# Substitutions in a nanobody against a Sphingomonadaceae Mov34/MPN/PAD-1 family protein

Target, the Mov34/MPN/PAD-1 family protein: MAVILSSCIKAELLDWASKAGTEEVCGLLLGQGNEVEQAVLTQNVAESRTRHFEIDPKALLAANKASRSGGPQIVGYFHSHPDPVEPVPSDMDIASAANDGRYWLIIGCGEVKAWLPRPDGDGKIEAFEPVAIIEG

Starting nanobody (VHH): QVQLVESGGGLVQPGGSLRLSCVASGFAFGFYQMNWFRQAPGKEREFVAGVLAFVDTTYYADSVKGRFTVSRDDAKNTVYLQMNSLKPEDTGVYYCKRAGYGSGGLLWGQGTQVTVSS

Predicted complex (target, then binder):
């Protein structure tokens, strides 16, 4: 299981995370299937942005409308963990994830790691499975 | 104020039906997956059902498949749980939960009691 991510997009994600200081950045990953073609930085609308993230619903609406009109699909989401927090999903990340089959990229400690929420037999997200990143 | 408020619980005989509602306020309800969980006395909270945003895909715990139906009405900011053929083991506090797009977006309701007994 793998996600395809160019070095250009990876560098962009790292740059956004480094420039945000102690706050989490977040956004959308657009493309097709398992291939990320574009990362879109969104406003983090969480009340406590140093400890949490929430993707701006306006960005989700725009991306869904574009997808329905033949544009790229939402293939995933990303957010950052400010230093020194590692790019591993927290219990809160798992508890807040939708069962939509989309990838999560987490940026932390100068790394980007990819994850796929895994539903249990009932459809509840119980864990994030690590996913390999392949440069495409 | 961002909140979820459940209602529609009550006492019902085995084989009966109830319809739960969860009314959302203070956020863009239509963008979020909505889930139902329940908690029996002395047990951990367990997943019951969920409905995705936009495409109405639904998920059910095996214990409720064929008996429960989750649905949403985005115009009313409400998610529903229709519970048919109720059994004593369905007894518990039912919670709705918002999930989707970040740890800052996690939100639970206060719960509504469902009691199935003769």
């Amino acid at each position: 299981m793998a996600v395809i991510l160019s070095s250009c997009i990876k560098a962009e994600l790292l740059d956004w995370a480094s420039k945000a200081g102690t706050e989490e950045v977040c956004g959308l990953l657009l493309g097709q299937g398992n291939e990320v073609e574009q990362a879109v930085l969104t406003q983090n609308v969480a009340e406590s942005r140093t400890r949490h993230f929430e993707i701006d619903p306006k960005a989700l609406l725009a991306a869904n409308k574009a997808s329905r009109s033949g544009g790229p699909q939402i293939v995933g989401y990303f957010h950052s963990h400010p230093d020194p927090v590692e790019p591993v999903p927290s219990d809160m990340d798992i508890a807040s994830a939708a069962n939509d089959g989309r990838y999560w990229l987490i940026i932390g400690c100068g790394e980007v790691k990819a994850w796929l929420p895994r539903p249990d037999g009932d459809g509840k997200i119980e864990a994030f499975e690590p996913v390999a990143i392949i440069e495409g | 104020q961002v909140q979820l408020v459940e209602s529609g619980g009550g006492l019902v005989q085995p084989g009966g039906s109830l319809r739960l509602s969860c009314v959302a306020s203070g956020f863009a309800f239509g963008f979020y997956q909505m889930n139902w969980f329940r908690q029996a006395p002395g047990k951990e909270r367990e997943f019951v059902a969920g409905v995705l945003a936009f495409v109405d895909t639904t998920y059910y715990a095996d214990s409720v498949k064929g008996r429960f139906t989750v649905s949403r009405d985005d115009a009313k900011n409400t998610v529903y749980l229709q519970m048919n053929s109720l059994k004593p083991e369905d007894t518990g506090v039912y919670y709705c939960k918002r999930a989707g797009y970040g740890s800052g977006g996690l939100l639970w309701g206060q719960g509504t009691q469902v009691t199935v007994s003769s």

In the starting model, the binder's CDR3 formed backbone hydrogen bonds with target loop residues F53 and I55 and lay against the helix bearing M92, A95 and S96. CDR1 reached target E54, P57 and L61, while CDR2 and the framework met the target loops around N99 and D122 to K124. Residues are numbered sequentially along each chain, without an antibody numbering scheme. All structures and effects came from comparing computed models; none was measured.

## CDR2 and CDR3 at the target loops and helix

L52->I was predicted to impair binding relative to the starting design, the first reference. In CDR2, L52 had packed against target N99, and the mutant could not be placed reliably. Since the two side chains are equal in size, the position of the branch may have mattered.

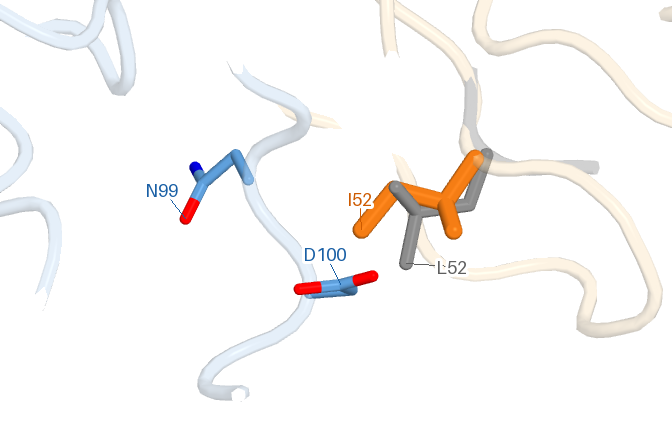
L52->I beside target N99 and D100, with the old side chain gray, the new one orange and target residues blue. These views use one predicted model apiece and draw its polar contacts as dashes; the description keeps to bonds found in a majority of the models.

With G102->N, predicted binding was weaker. This CDR3 glycine had hydrogen-bonded through its backbone to target S96. The mutant's contacts were uncertain, but an added side chain could have disturbed that close approach.

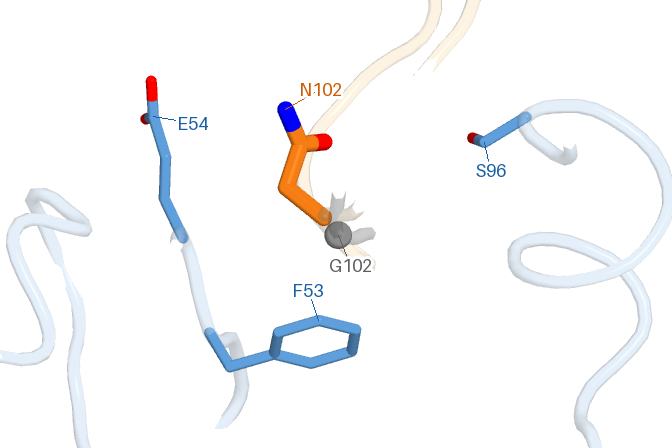
G102->N with target F53, E54 and S96.

S103->A scored below the reference. In CDR3, S103 had hydrogen-bonded to target H52, packed against M92 and made backbone bonds to F53 and S96. No dependable model of the complex emerged; loss of the hydroxyl that engaged H52 is a plausible cause.

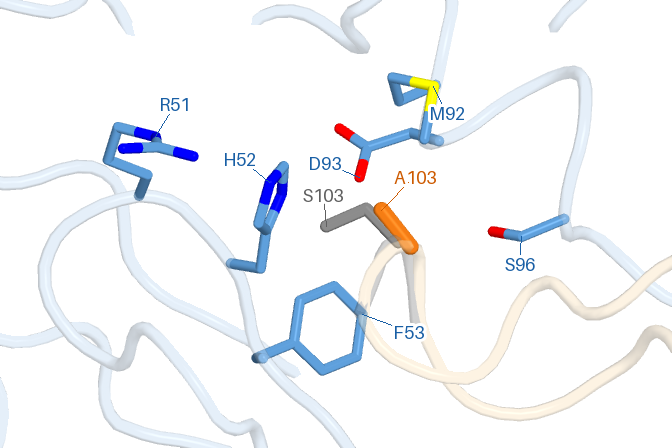
S103->A among target H52, F53, M92 and S96.

The predicted effect of G105->N was negative. This CDR3 glycine had only grazed target F53 and E54, and the mutant's placement was unresolved, so the contacts did not explain the result. The loop may rely on glycine's flexibility here.

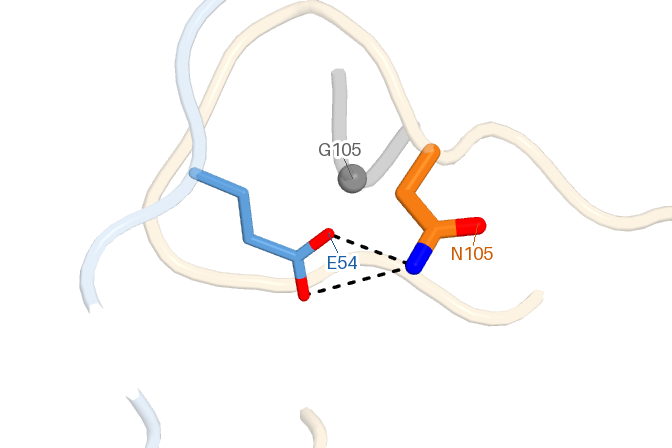
G105->N near target E54.

G100->I was expected to reduce affinity sharply. G100, also in CDR3, had formed a backbone-to-backbone hydrogen bond with target S96. The mutant gave no trustworthy pose, possibly because two paired backbones leave little room for a branched side chain.

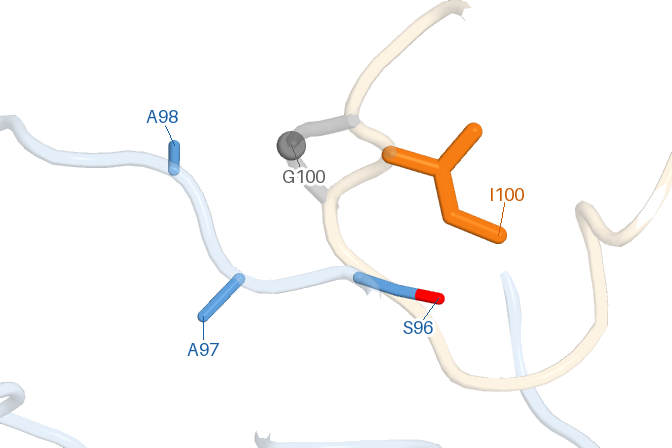
G100->I opposite target S96, A97 and A98.

L52->E was predicted to impair binding. It put a carboxylate where the CDR2 leucine had rested on target N99. The new contacts could not be established, although lost nonpolar packing or repulsion from nearby target D100 could have contributed.

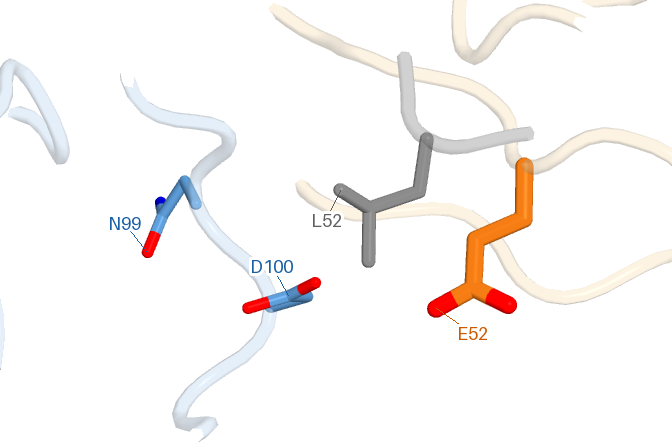
L52->E beside target N99 and D100.

G100->Q scored far below the reference. Where glycine had bonded to the backbone of target S96, glutamine yielded no reliable arrangement. A flexible polar residue thus fared much like isoleucine, suggesting a problem of size or backbone geometry more than polarity.

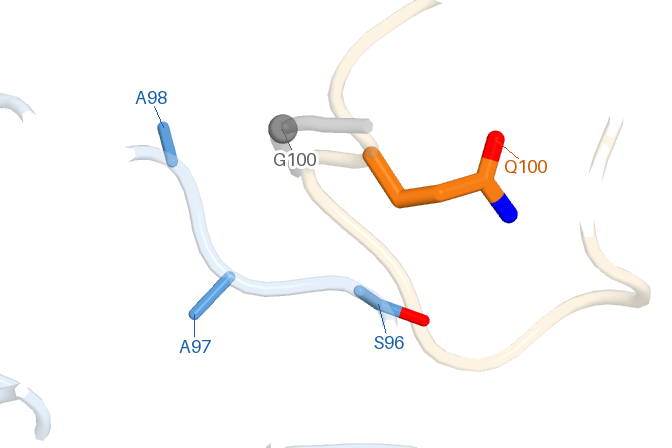
G100->Q with target S96, A97 and A98.

## CDR1 at target P57 and L61

F31->T was predicted to improve binding, and the mutant became the reference. Like the phenylalanine, T31 packed against target P57 and L61. Elsewhere, binder F54 gained packing on target L61, and binder S103 gained a hydrogen bond to the backbone of target F53. The smaller CDR1 residue may have let the other loops settle closer while preserving its own contacts.

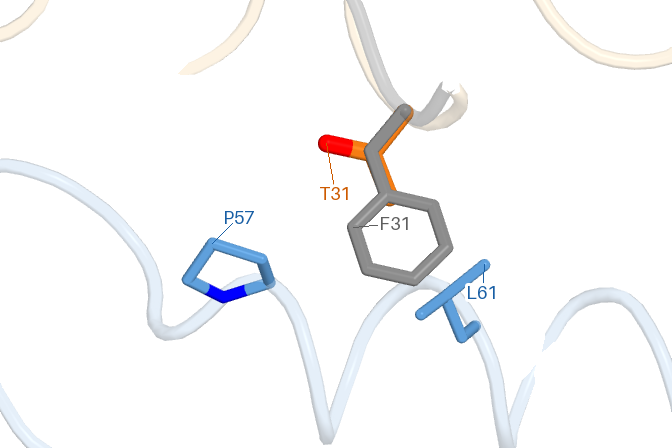
F31->T against target P57 and L61.

## Contacts around target N99, H52 and M92

Predicted binding was much weaker with Y59->G. This CDR2 tyrosine had hydrogen-bonded to the backbone of target N99 and packed against N99 and G123. The mutant could not be positioned with confidence, consistent with glycine supplying neither the ring nor its polar group.

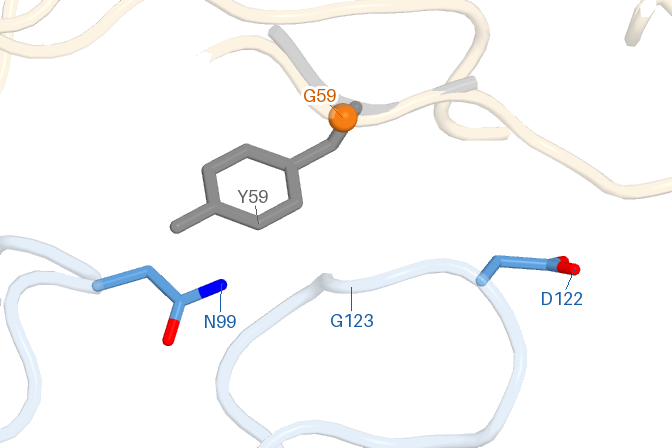
Y59->G near target N99, D122 and G123.

Y59->W/S103->T was expected to enhance affinity, and both substitutions joined T31 in the reference. W59 retained the packing on target N99 and G123, but its hydrogen bond went to the backbone of G123 instead of N99. T103 kept the bonds to target H52 and F53 and the contact with M92, added packing on H52 and D93, and gave up the backbone bond to S96. Binder G102 also lost its bond to target S96, while binder A99 regained packing there. Both substitutions added nonpolar surface while retaining a hydrogen-bond donor, which may explain the gain, but neither was tested alone.

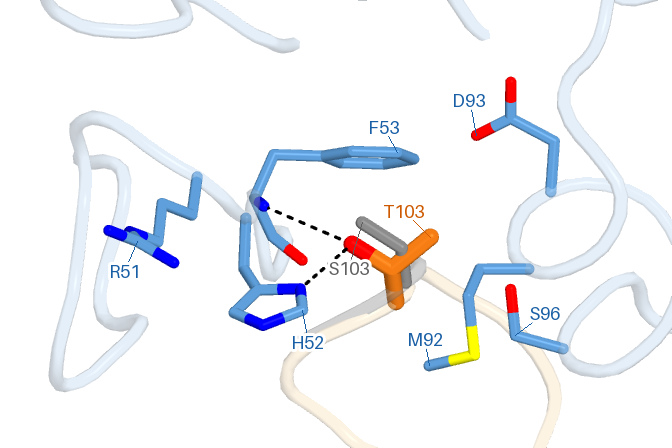
S103->T among target H52, F53, M92, D93 and S96.

G100->D/T103->K had a strongly negative predicted effect. In the reference, G100 paired with the backbones of target S96 and A98, and T103 sat against H52, M92 and D93. The mutant's binding mode was uncertain. Either larger, charged residue could have disrupted these close CDR3 contacts.

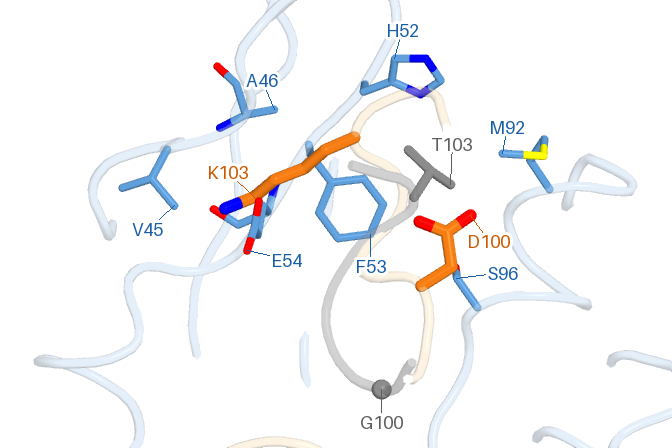
G100->D/T103->K laid onto the earlier design's pose, with target H52, F53, E54, M92 and S96.

L52->F scored far below the reference. The leucine by then contacted both target N99 and D100, whereas no credible pose was found with phenylalanine. A rigid ring may have been too bulky for this part of the loop.

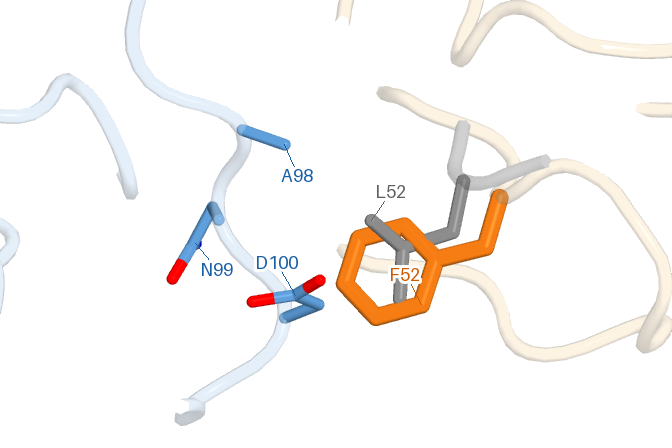
L52->F beside target A98, N99 and D100.

Y32->F/L106->F was predicted to impair binding severely. Y32 in CDR1 had hydrogen-bonded to target E54, and L106 in CDR3 had lain against M92, A95 and S96. The mutant, which was not reliably placed, lacked the hydroxyl for that bond and carried more bulk at the helix-facing position. The two effects could not be separated.

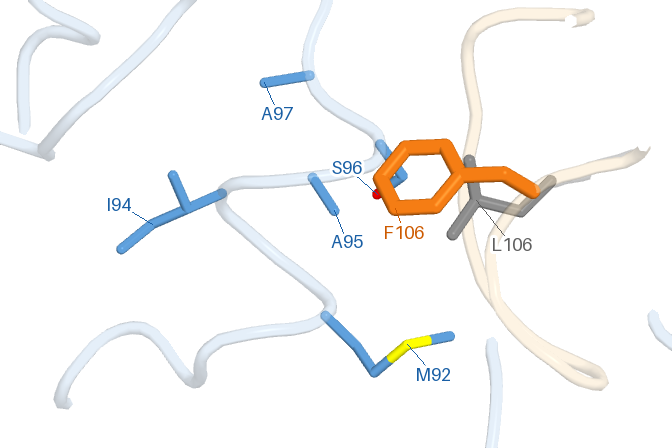
L106->F laid onto the earlier design's pose, with target M92, A95 and S96.

For L52->R, predicted binding was much weaker. Arginine packed against target N99 and D100 just as leucine had, so the contacts did not account for the loss. It formed no salt bridge with D100, and partly burying an unpaired charge may have been costly.

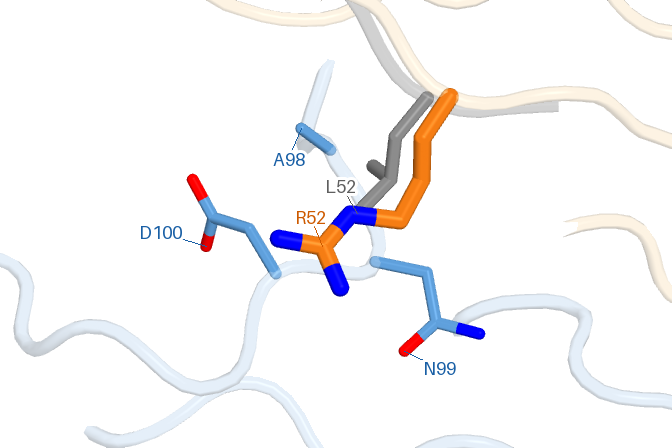
L52->R with target A98, N99 and D100.

Q33->I/W59->E was expected to reduce affinity greatly. Q33 in CDR1 had touched target A98 and bonded to the backbone of N99, while W59 had covered N99 and G123. The new contacts were indeterminate. Loss of the amide, loss of the ring or a negative charge near target D122 could each have played a part.

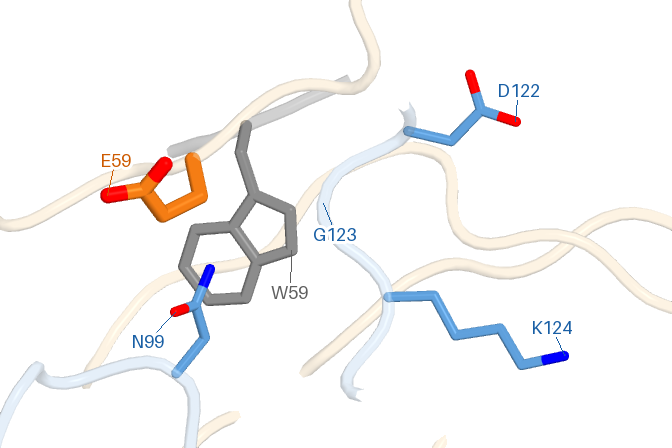
W59->E near target N99, D122, G123 and K124.

## CDR3 against target L60, Y77 and the S96 helix

Y101->K scored far below the reference. Besides pairing with the backbone of target I55, this CDR3 tyrosine had packed among I55, L60, Y77 and A98. The mutant had no well-defined pose, and such a largely nonpolar pocket would probably accommodate a charged amine poorly.

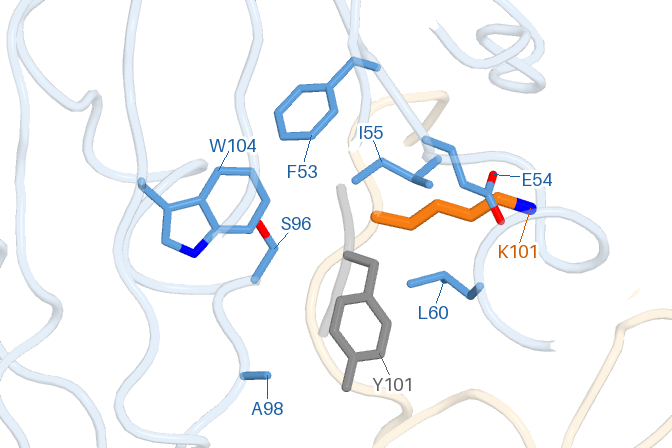
Y101->K laid onto the earlier design's pose, with target I55, L60, A98 and W104.

With L106->I, predicted binding was stronger, and the substitution was carried into the reference. Isoleucine met the same target residues as leucine, namely M92, A95 and S96. No new contact explained the gain, though branching nearer the backbone may have fitted the helix surface better.

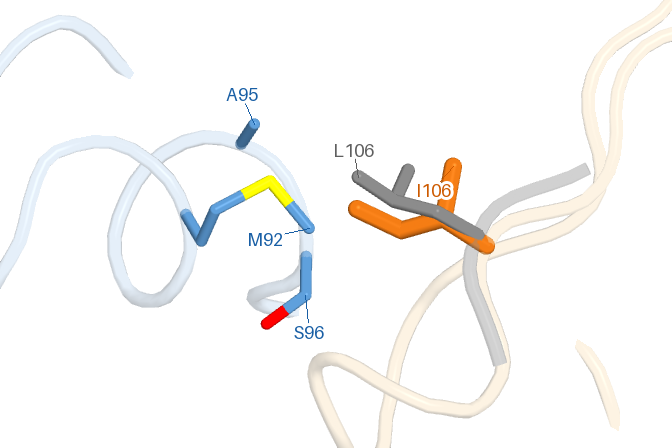
L106->I against target M92, A95 and S96.

The predicted effect of G100->A was strongly negative. Glycine's backbone bonds to target S96 and A98 disappeared, leaving alanine in only marginal contact with S96, A97 and A98. Binder L52, F54 and A99 also lost packing on target N99, L60 and S96, respectively. Even a methyl group appeared sufficient to displace CDR3 and loosen the neighbouring interface.

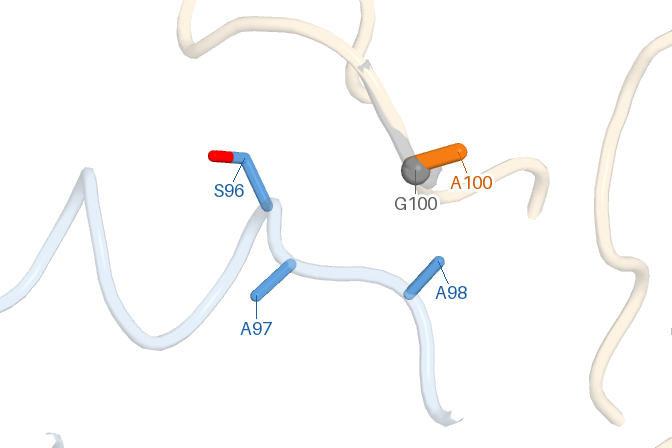
G100->A opposite target S96, A97 and A98.

## The interface as a whole

The best design carried F31->T/Y59->W/S103->T/L106->I. It scored far above the starting nanobody, and its interface was predicted with confidence.

Final sequence: QVQLVESGGGLVQPGGSLRLSCVASGFAFGTYQMNWFRQAPGKEREFVAGVLAFVDTTWYADSVKGRFTVSRDDAKNTVYLQMNSLKPEDTGVYYCKRAGYGTGGILWGQGTQVTVSS

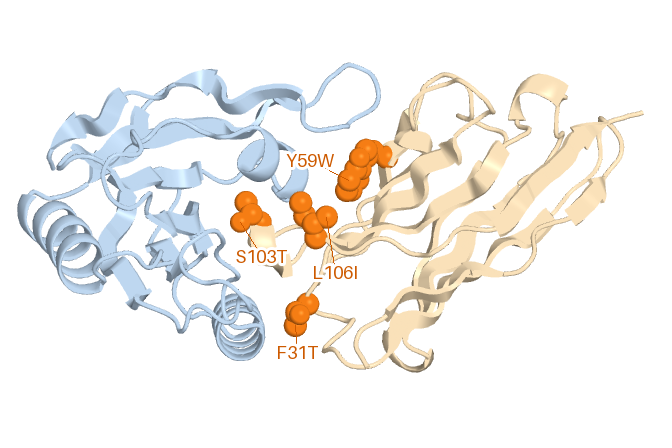
The final complex, with the target pale blue, the binder pale orange and the side chains that differ from the start as orange spheres.

The predictions favored a binder whose CDR3 backbone lay directly against the target, pairing G100 with target S96 and A98, Y101 with I55, and T103 and G104 with F53. Glycine was strongly preferred at binder position 100, and preferred over asparagine at 102 and 105. The favored CDR3 side chains were tyrosine at 101 for the nonpolar pocket, a small hydroxyl-bearing residue at 103 for target H52, and isoleucine at 106 for the helix.

Around this core, the models favored threonine over phenylalanine at binder position 31, leucine at 52, and an aromatic hydrogen-bond donor at 59. Binder Y32 and R98 engaged target E54 through a hydrogen bond and a salt bridge, and Q33 bonded to the backbone of target N99, although none of these was tested individually. The predictions argued against adding a side chain at binder position 100, placing charge at 52 or 101, reshaping the leucine at 52, and removing the ring at 59 or the hydroxyl at 103.